# Side-chain chemistry at a minibinder interface with a DUF493 protein

A surface that mixes lysines, hydroxyl groups and exposed hydrocarbon poses a chemical problem: polar groups that give up water need new partners, while nonpolar groups must be covered without crowding. The DUF493 domain-containing protein from a Flavobacteriales bacterium presented such a site, formed mainly by β-strands and adjoining loops.

Target sequence: MDKYKGLKEKLSKQEFPCKYMFKFIITQAKLVELNPYFKDAQIKTKPSSKGTYISFTAVVIAVSADEIIERYKSLSHIEGLISL

Starting minibinder sequence: SEEEEIEATDFLADLQEFADSELEKKVKERRKNGEKIADEEVEAWFDKVAPKIRSEMKKKGIPDIEAKIEKFKEALVQKFAN

Backbone model:
């Protein structure tokens, strides 16, 4: 079952290169695992009200749909990462 | 806009904290009894609170509210249901 099918369909209509925003919710402890994937990105973070979570957004210049999909796949091992 | 999407993500991070607080109690009670939580139970809880969530998102000017709500609901089911 391809969990990226809907995203692939949306991206098939997109012209590249384009700006793409990754949007995540993650714990502070897991942020260290996420940051290396977005070294070149414009990143914004904000802790949740009680500090349990980090709102993480990253804008990249993506050159293809495959680049975006592969990035989601490479992050799929991070437990507790919520992709929005 | 990028600002609106950032604000949406900020709001949903707060919402995840709230959902954790509410749903962890249910999970804890069920584990004591050897019971599982069905997808439908997590969905029913979320559907009960969703009108207020929609109202708050509208007040903040968040775009694509229904799509974001559906993604967030799916994430809750994955986290808390069997």

The 82-residue binder laid helix 1 across this site, with helix 3 alongside. Each mutant was compared with the parent, the best design up to that point. All structures and binding outcomes were computational estimates, and none was measured experimentally.

## Helix 3 and the polar contacts of helix 1

A75F left predicted affinity about the same. The binder's Ala75, in helix 3, had only grazed the target's Ile82, whereas phenylalanine packed against it. This added nonpolar contact brought no evident benefit, and alanine was kept.

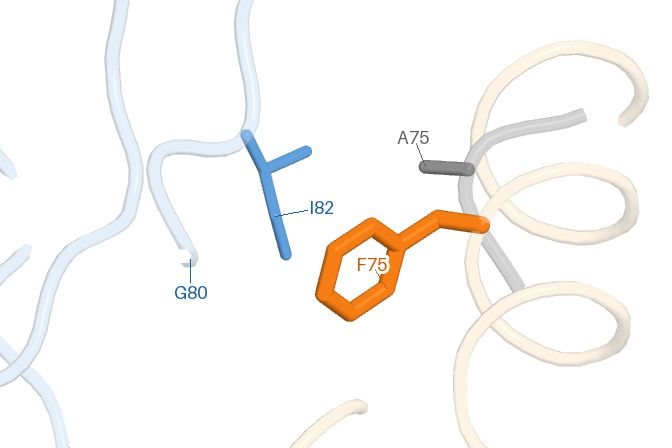
A75F near target Gly80 and Ile82, with the old side chain gray, the new one orange and target residues blue. The close-ups each come from a single predicted structure, whose polar contacts are dashed; the text follows the consensus of the predictions, so the two can differ.

E5P/D20N was predicted to impair binding severely and gave no reliable binding pose. In the parent's helix 1, Glu5 had formed a salt bridge with target Lys23 and packed against Met21, while Asp20 had hydrogen-bonded to target Tyr53. Both charges were removed, and proline may also have distorted the helix, but these effects could not be separated.

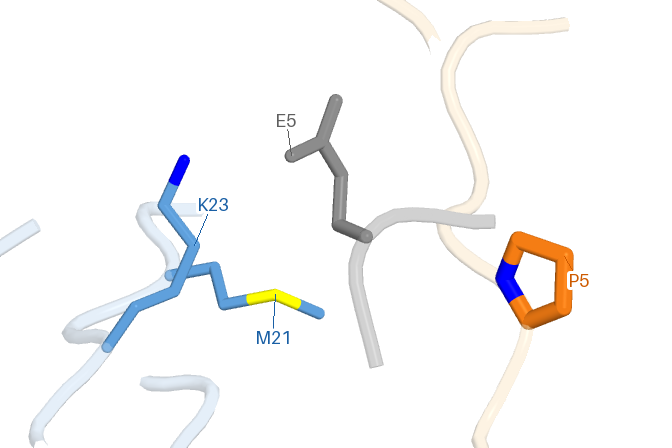
E5P near target Met21 and Lys23, with the mutant superimposed on the parent's pose.

D10N/D39A ranked higher and became the parent. Like the aspartate before it, the binder's Asn10 packed against target Lys46 and hydrogen-bonded to Ser55. Position 39, in helix 2, had no lasting target contact in either form. Small packing shifts occurred elsewhere, but the contacts did not explain the gain, and neither mutation could be credited alone.

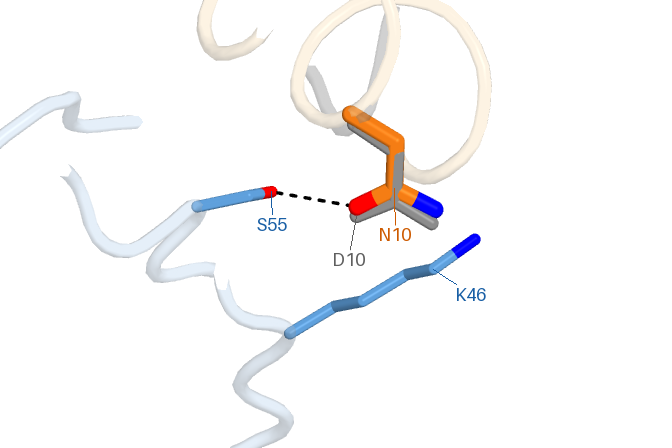
D10N beside target Lys46 and Ser55.

For E5S/K79M, predicted affinity was far lower, and the complex could not be modelled with confidence. Serine lacked the charge and reach with which Glu5 had engaged target Lys23. In helix 3, methionine could not reproduce the hydrogen bond from Lys79 to target Tyr53. Either loss might have been responsible.

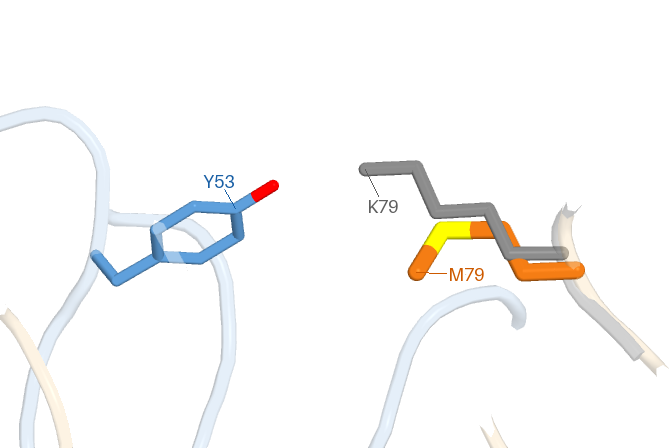
K79M near target Tyr53, with the mutant placed in the parent's pose.

## Helix 1 and the target's Ser48–Tyr53 loop

A13S/E17D had little effect on predicted binding. The binder's Ser13 packed against target Ile25 and Ser55, as alanine had. Glu17 had hydrogen-bonded to target Ser48, Thr52 and the loop backbone from Lys50 to Thr52. The shorter Asp17 lost Thr52 but still bound Ser48 and the backbone of Ser49 and Lys50, suggesting that the loop could accommodate either carboxylate. The parent was retained.

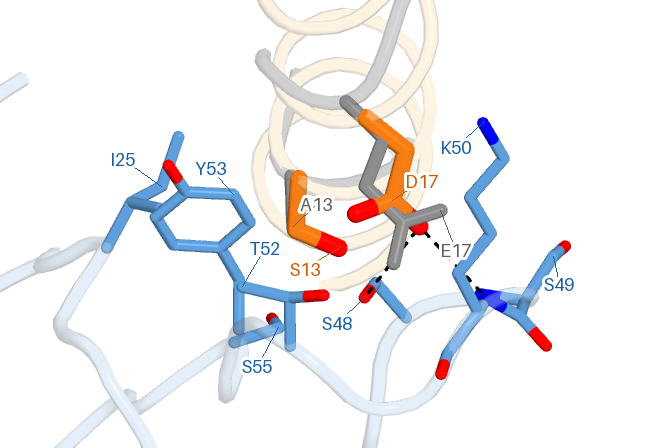
A13S and E17D with target Ile25, Ser48, Ser49, Lys50, Thr52, Tyr53 and Ser55.

Q16S also ranked about level with the parent and was not adopted. Both glutamine and serine at this binder position packed against target Tyr53, so the longer amide apparently contributed little.

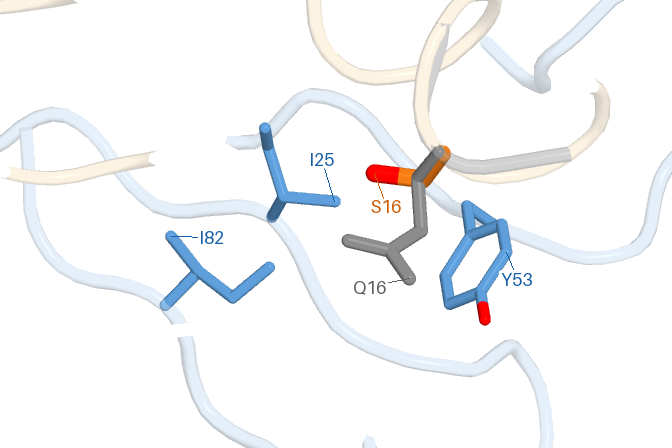
Q16S with target Ile25, Tyr53 and Ile82.

T9Q/E17L was predicted to weaken binding greatly, leaving no credible pose. The binder's Thr9 had fitted against target Ser55, Thr57 and Leu84, where glutamine may have been too long. Leucine at 17 could accept none of the hydrogen bonds that glutamate had received from the loop. Both were plausible causes.

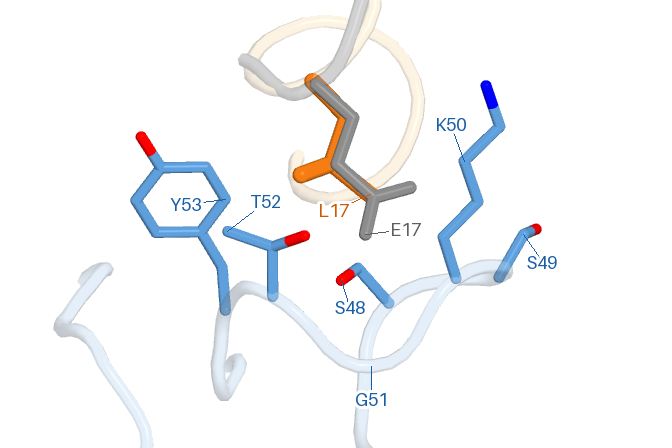
E17L beside the target loop from Ser48 to Tyr53, with the mutant overlaid on the parent's pose.

T9V/D14L ranked far lower and likewise yielded no dependable complex. Valine preserved the shape of the binder's Thr9 but removed its hydroxyl. Leucine replaced Asp14, which had hydrogen-bonded to both the side chain and backbone of target Ser49. Losing that loop attachment was a reasonable explanation, although the valine was not tested alone.

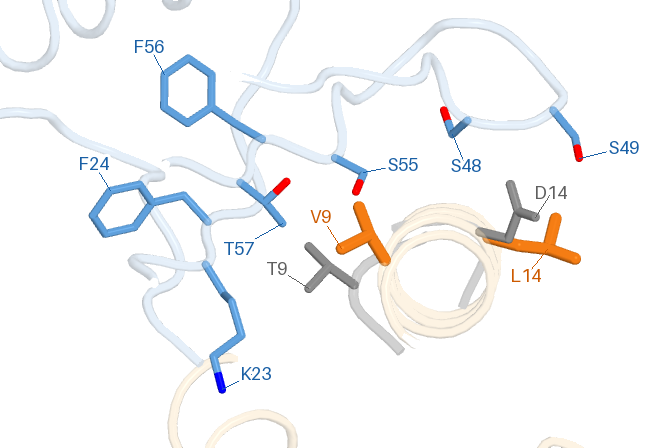
T9V and D14L, superimposed on the parent's pose, near target Lys23, Phe24, Ser48, Ser49 and Ser55–Thr57.

## The two ends of the helix 1 contact

E2L was expected to hurt binding. Leucine preserved the packing of the binder's Glu2 against target Met21 but lost the salt bridge to Lys19. Farther along, Asn10 exchanged its backbone hydrogen bond with target Ser55 for one to Pro47. The charge pair therefore seemed useful, perhaps in positioning the helix.

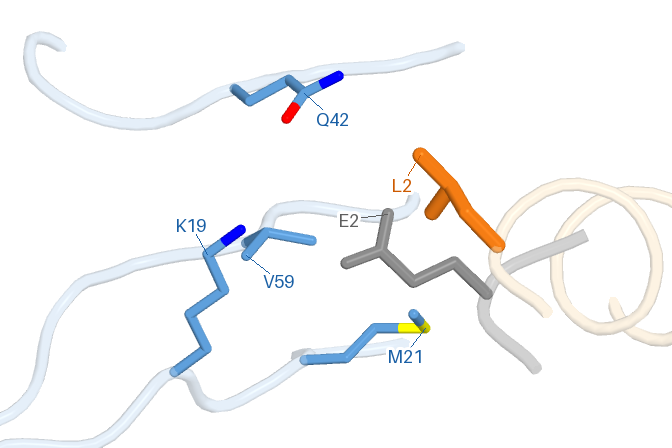
E2L with target Lys19, Met21, Gln42 and Val59.

Predicted affinity was also lower for I6F/E17T. The binder's Ile6 had packed against target Lys44 and Thr57, and phenylalanine extended this contact to Thr45 and Lys46. Thr17, however, only touched target Lys50 and made none of glutamate's hydrogen bonds to the loop. Their loss may have outweighed the added packing, though the ring itself could have been unfavorable.

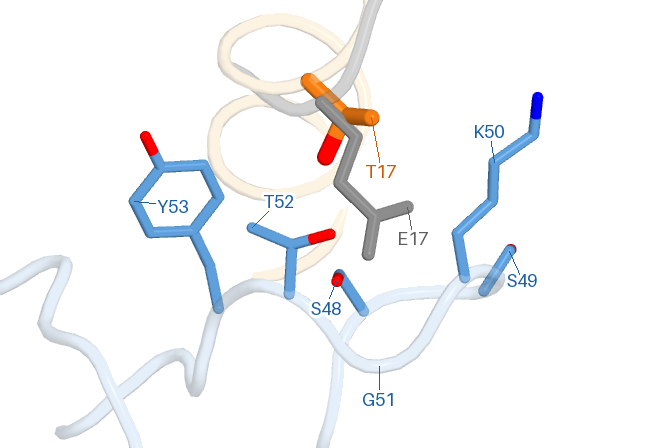
E17T beside the target loop from Ser48 to Tyr53.

## The patch around the target's Ile25

Q16F was predicted to strengthen binding and was carried forward with D10N/D39A. Where the binder's Gln16 had contacted only target Tyr53, phenylalanine packed against Ile25, Tyr53 and Ile82. The binder's Phe72 also came to rest on Ile25, and Glu17 gained a hydrogen bond to the backbone of target Ser49. The ring probably covered a nonpolar patch that neither glutamine nor serine had filled.

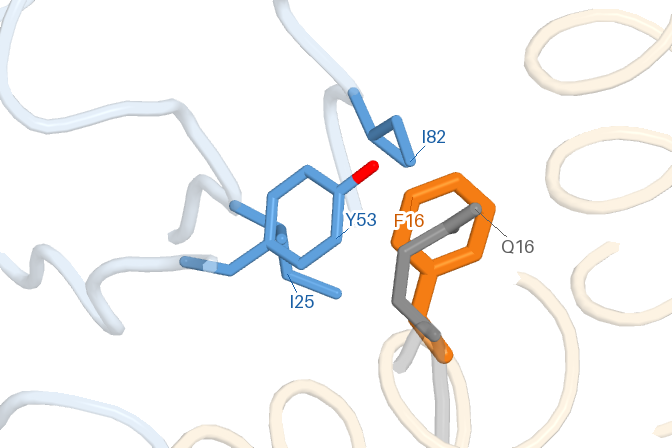
Q16F with target Ile25, Tyr53 and Ile82.

A13F ranked far below this new parent. Alanine had sat against target Ile25 and Ser55, and phenylalanine additionally reached Lys23, Phe24 and Leu84. Its binder neighbors lost contacts, however: Phe16 left Ile25, Asn10 lost its backbone hydrogen bond with Ser55, and Glu17 no longer packed against Ser48. A site that had tolerated serine was apparently too tight for a ring.

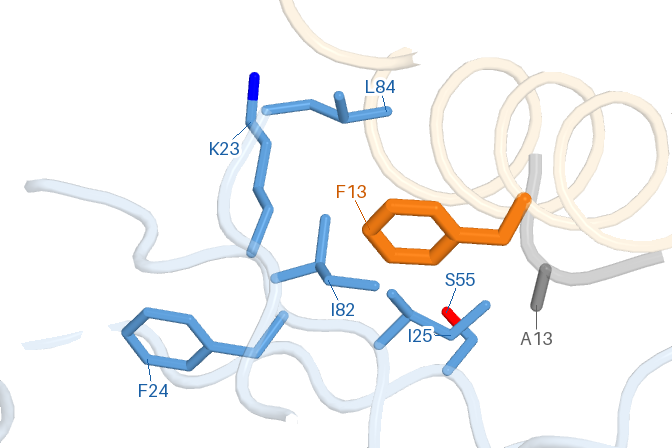
A13F among target Lys23, Phe24, Ile25, Ser55, Ile82 and Leu84.

F16M/E17D was predicted to neither improve nor impair binding appreciably. Methionine covered the same target residues as Phe16 (Ile25, Tyr53 and Ile82), suggesting that nonpolar bulk mattered more than aromaticity. Asp17 kept hydrogen bonds to target Ser48, Thr52 and part of the loop backbone. The binder's Ser21 gained a hydrogen bond to target Lys50, while Lys79 lost its bond to Tyr53. The parent stayed unchanged.

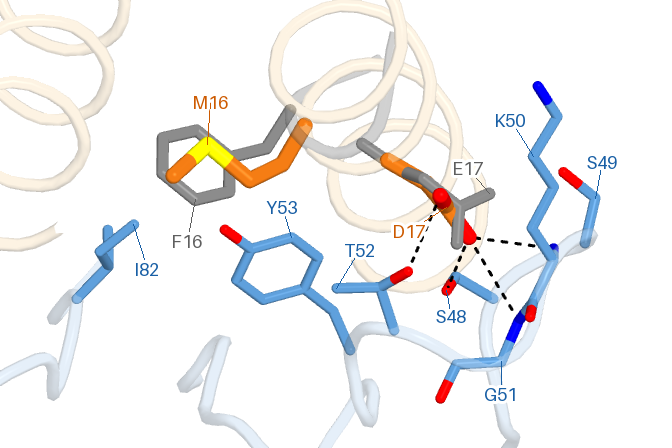
F16M and E17D with target Ser48–Tyr53 and Ile82.

## The outer surface and helix 3

N33R made no appreciable difference to predicted affinity and was not kept. Neither asparagine nor arginine at this position, far along the binder's helix 1, made persistent contact with the target.

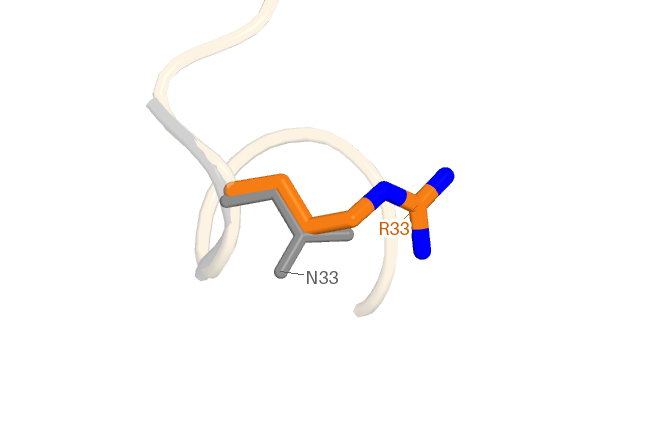
N33R, with no target residue close enough to be drawn.

F72L was predicted to weaken binding. In helix 3, Phe72 had packed against target Ile25, which the smaller leucine scarcely reached. The binder's Phe16 also lost Ile25, and Lys71 lost its hydrogen bond to the backbone of target Ser83. The larger side chain thus appeared to support its neighbors as well as to contact the target.

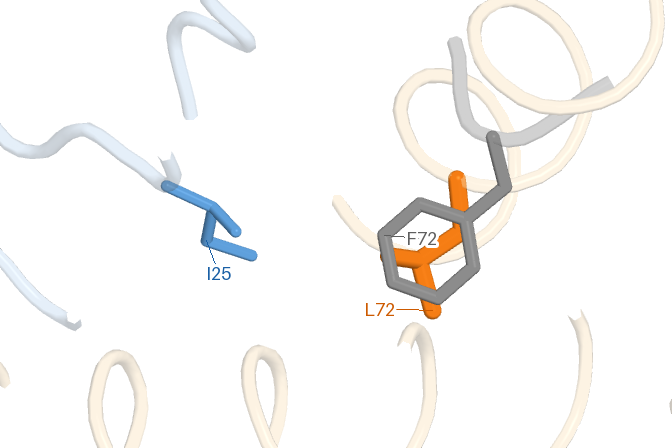
F72L beside target Ile25.

P63K/E74A ranked about the same as the parent and was set aside. Binder positions 63, in a loop, and 74, in helix 3, had no stable target contacts before or after mutation, consistent with the indifference to their altered charges.

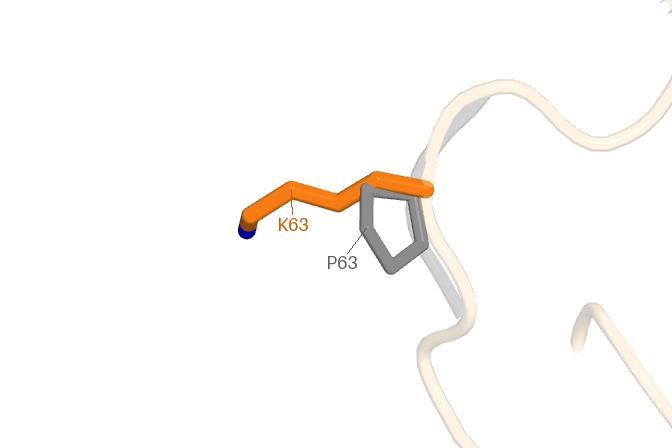
P63K, with no target residue near enough to be shown.

## The interface as a whole

The best design carried D10N/Q16F/D39A. It ranked far higher than the starting binder, and its interface was predicted with confidence.

Final minibinder sequence: SEEEEIEATNFLADLFEFADSELEKKVKERRKNGEKIAAEEVEAWFDKVAPKIRSEMKKKGIPDIEAKIEKFKEALVQKFAN

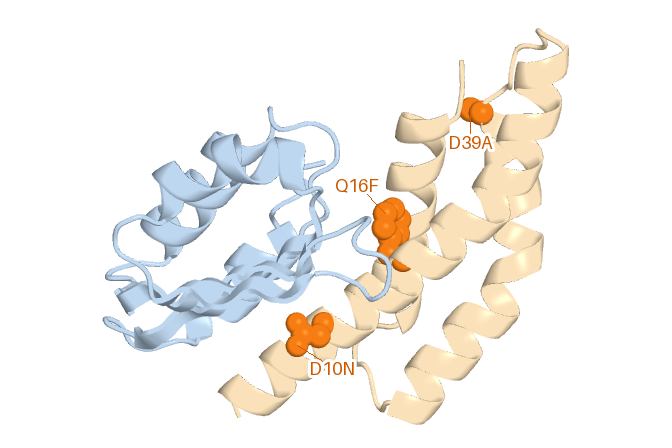
The whole final complex, with the target pale blue, the binder pale orange and side chains differing from the start shown as orange spheres.

The predictions favored a nonpolar center flanked by polar attachments. At the center, binder position 16 called for a large hydrophobic side chain, phenylalanine or possibly methionine, over target Ile25, Tyr53 and Ile82. Phenylalanine was preferred to leucine at 72, and position 13 suited a small residue such as alanine or serine.

On one flank, the predictions favored Glu2 paired with target Lys19. On the other, they favored a carboxylate at 17 facing the loop from Ser48 to Thr52. They also supported keeping Glu5 against target Lys23, Thr9 against Thr57, Asn10 against Ser55, Asp14 against Ser49 and Asp20 against Tyr53, although the evidence for these and for position 17 came from double mutants.

The changes to avoid, on these predictions, were bulk at position 13 and the loss of carboxylates facing the target's lysines or loop. Touching more target residues did not by itself raise predicted affinity; added bulk was favored where it covered nonpolar surface while leaving the neighboring hydrogen bonds in place.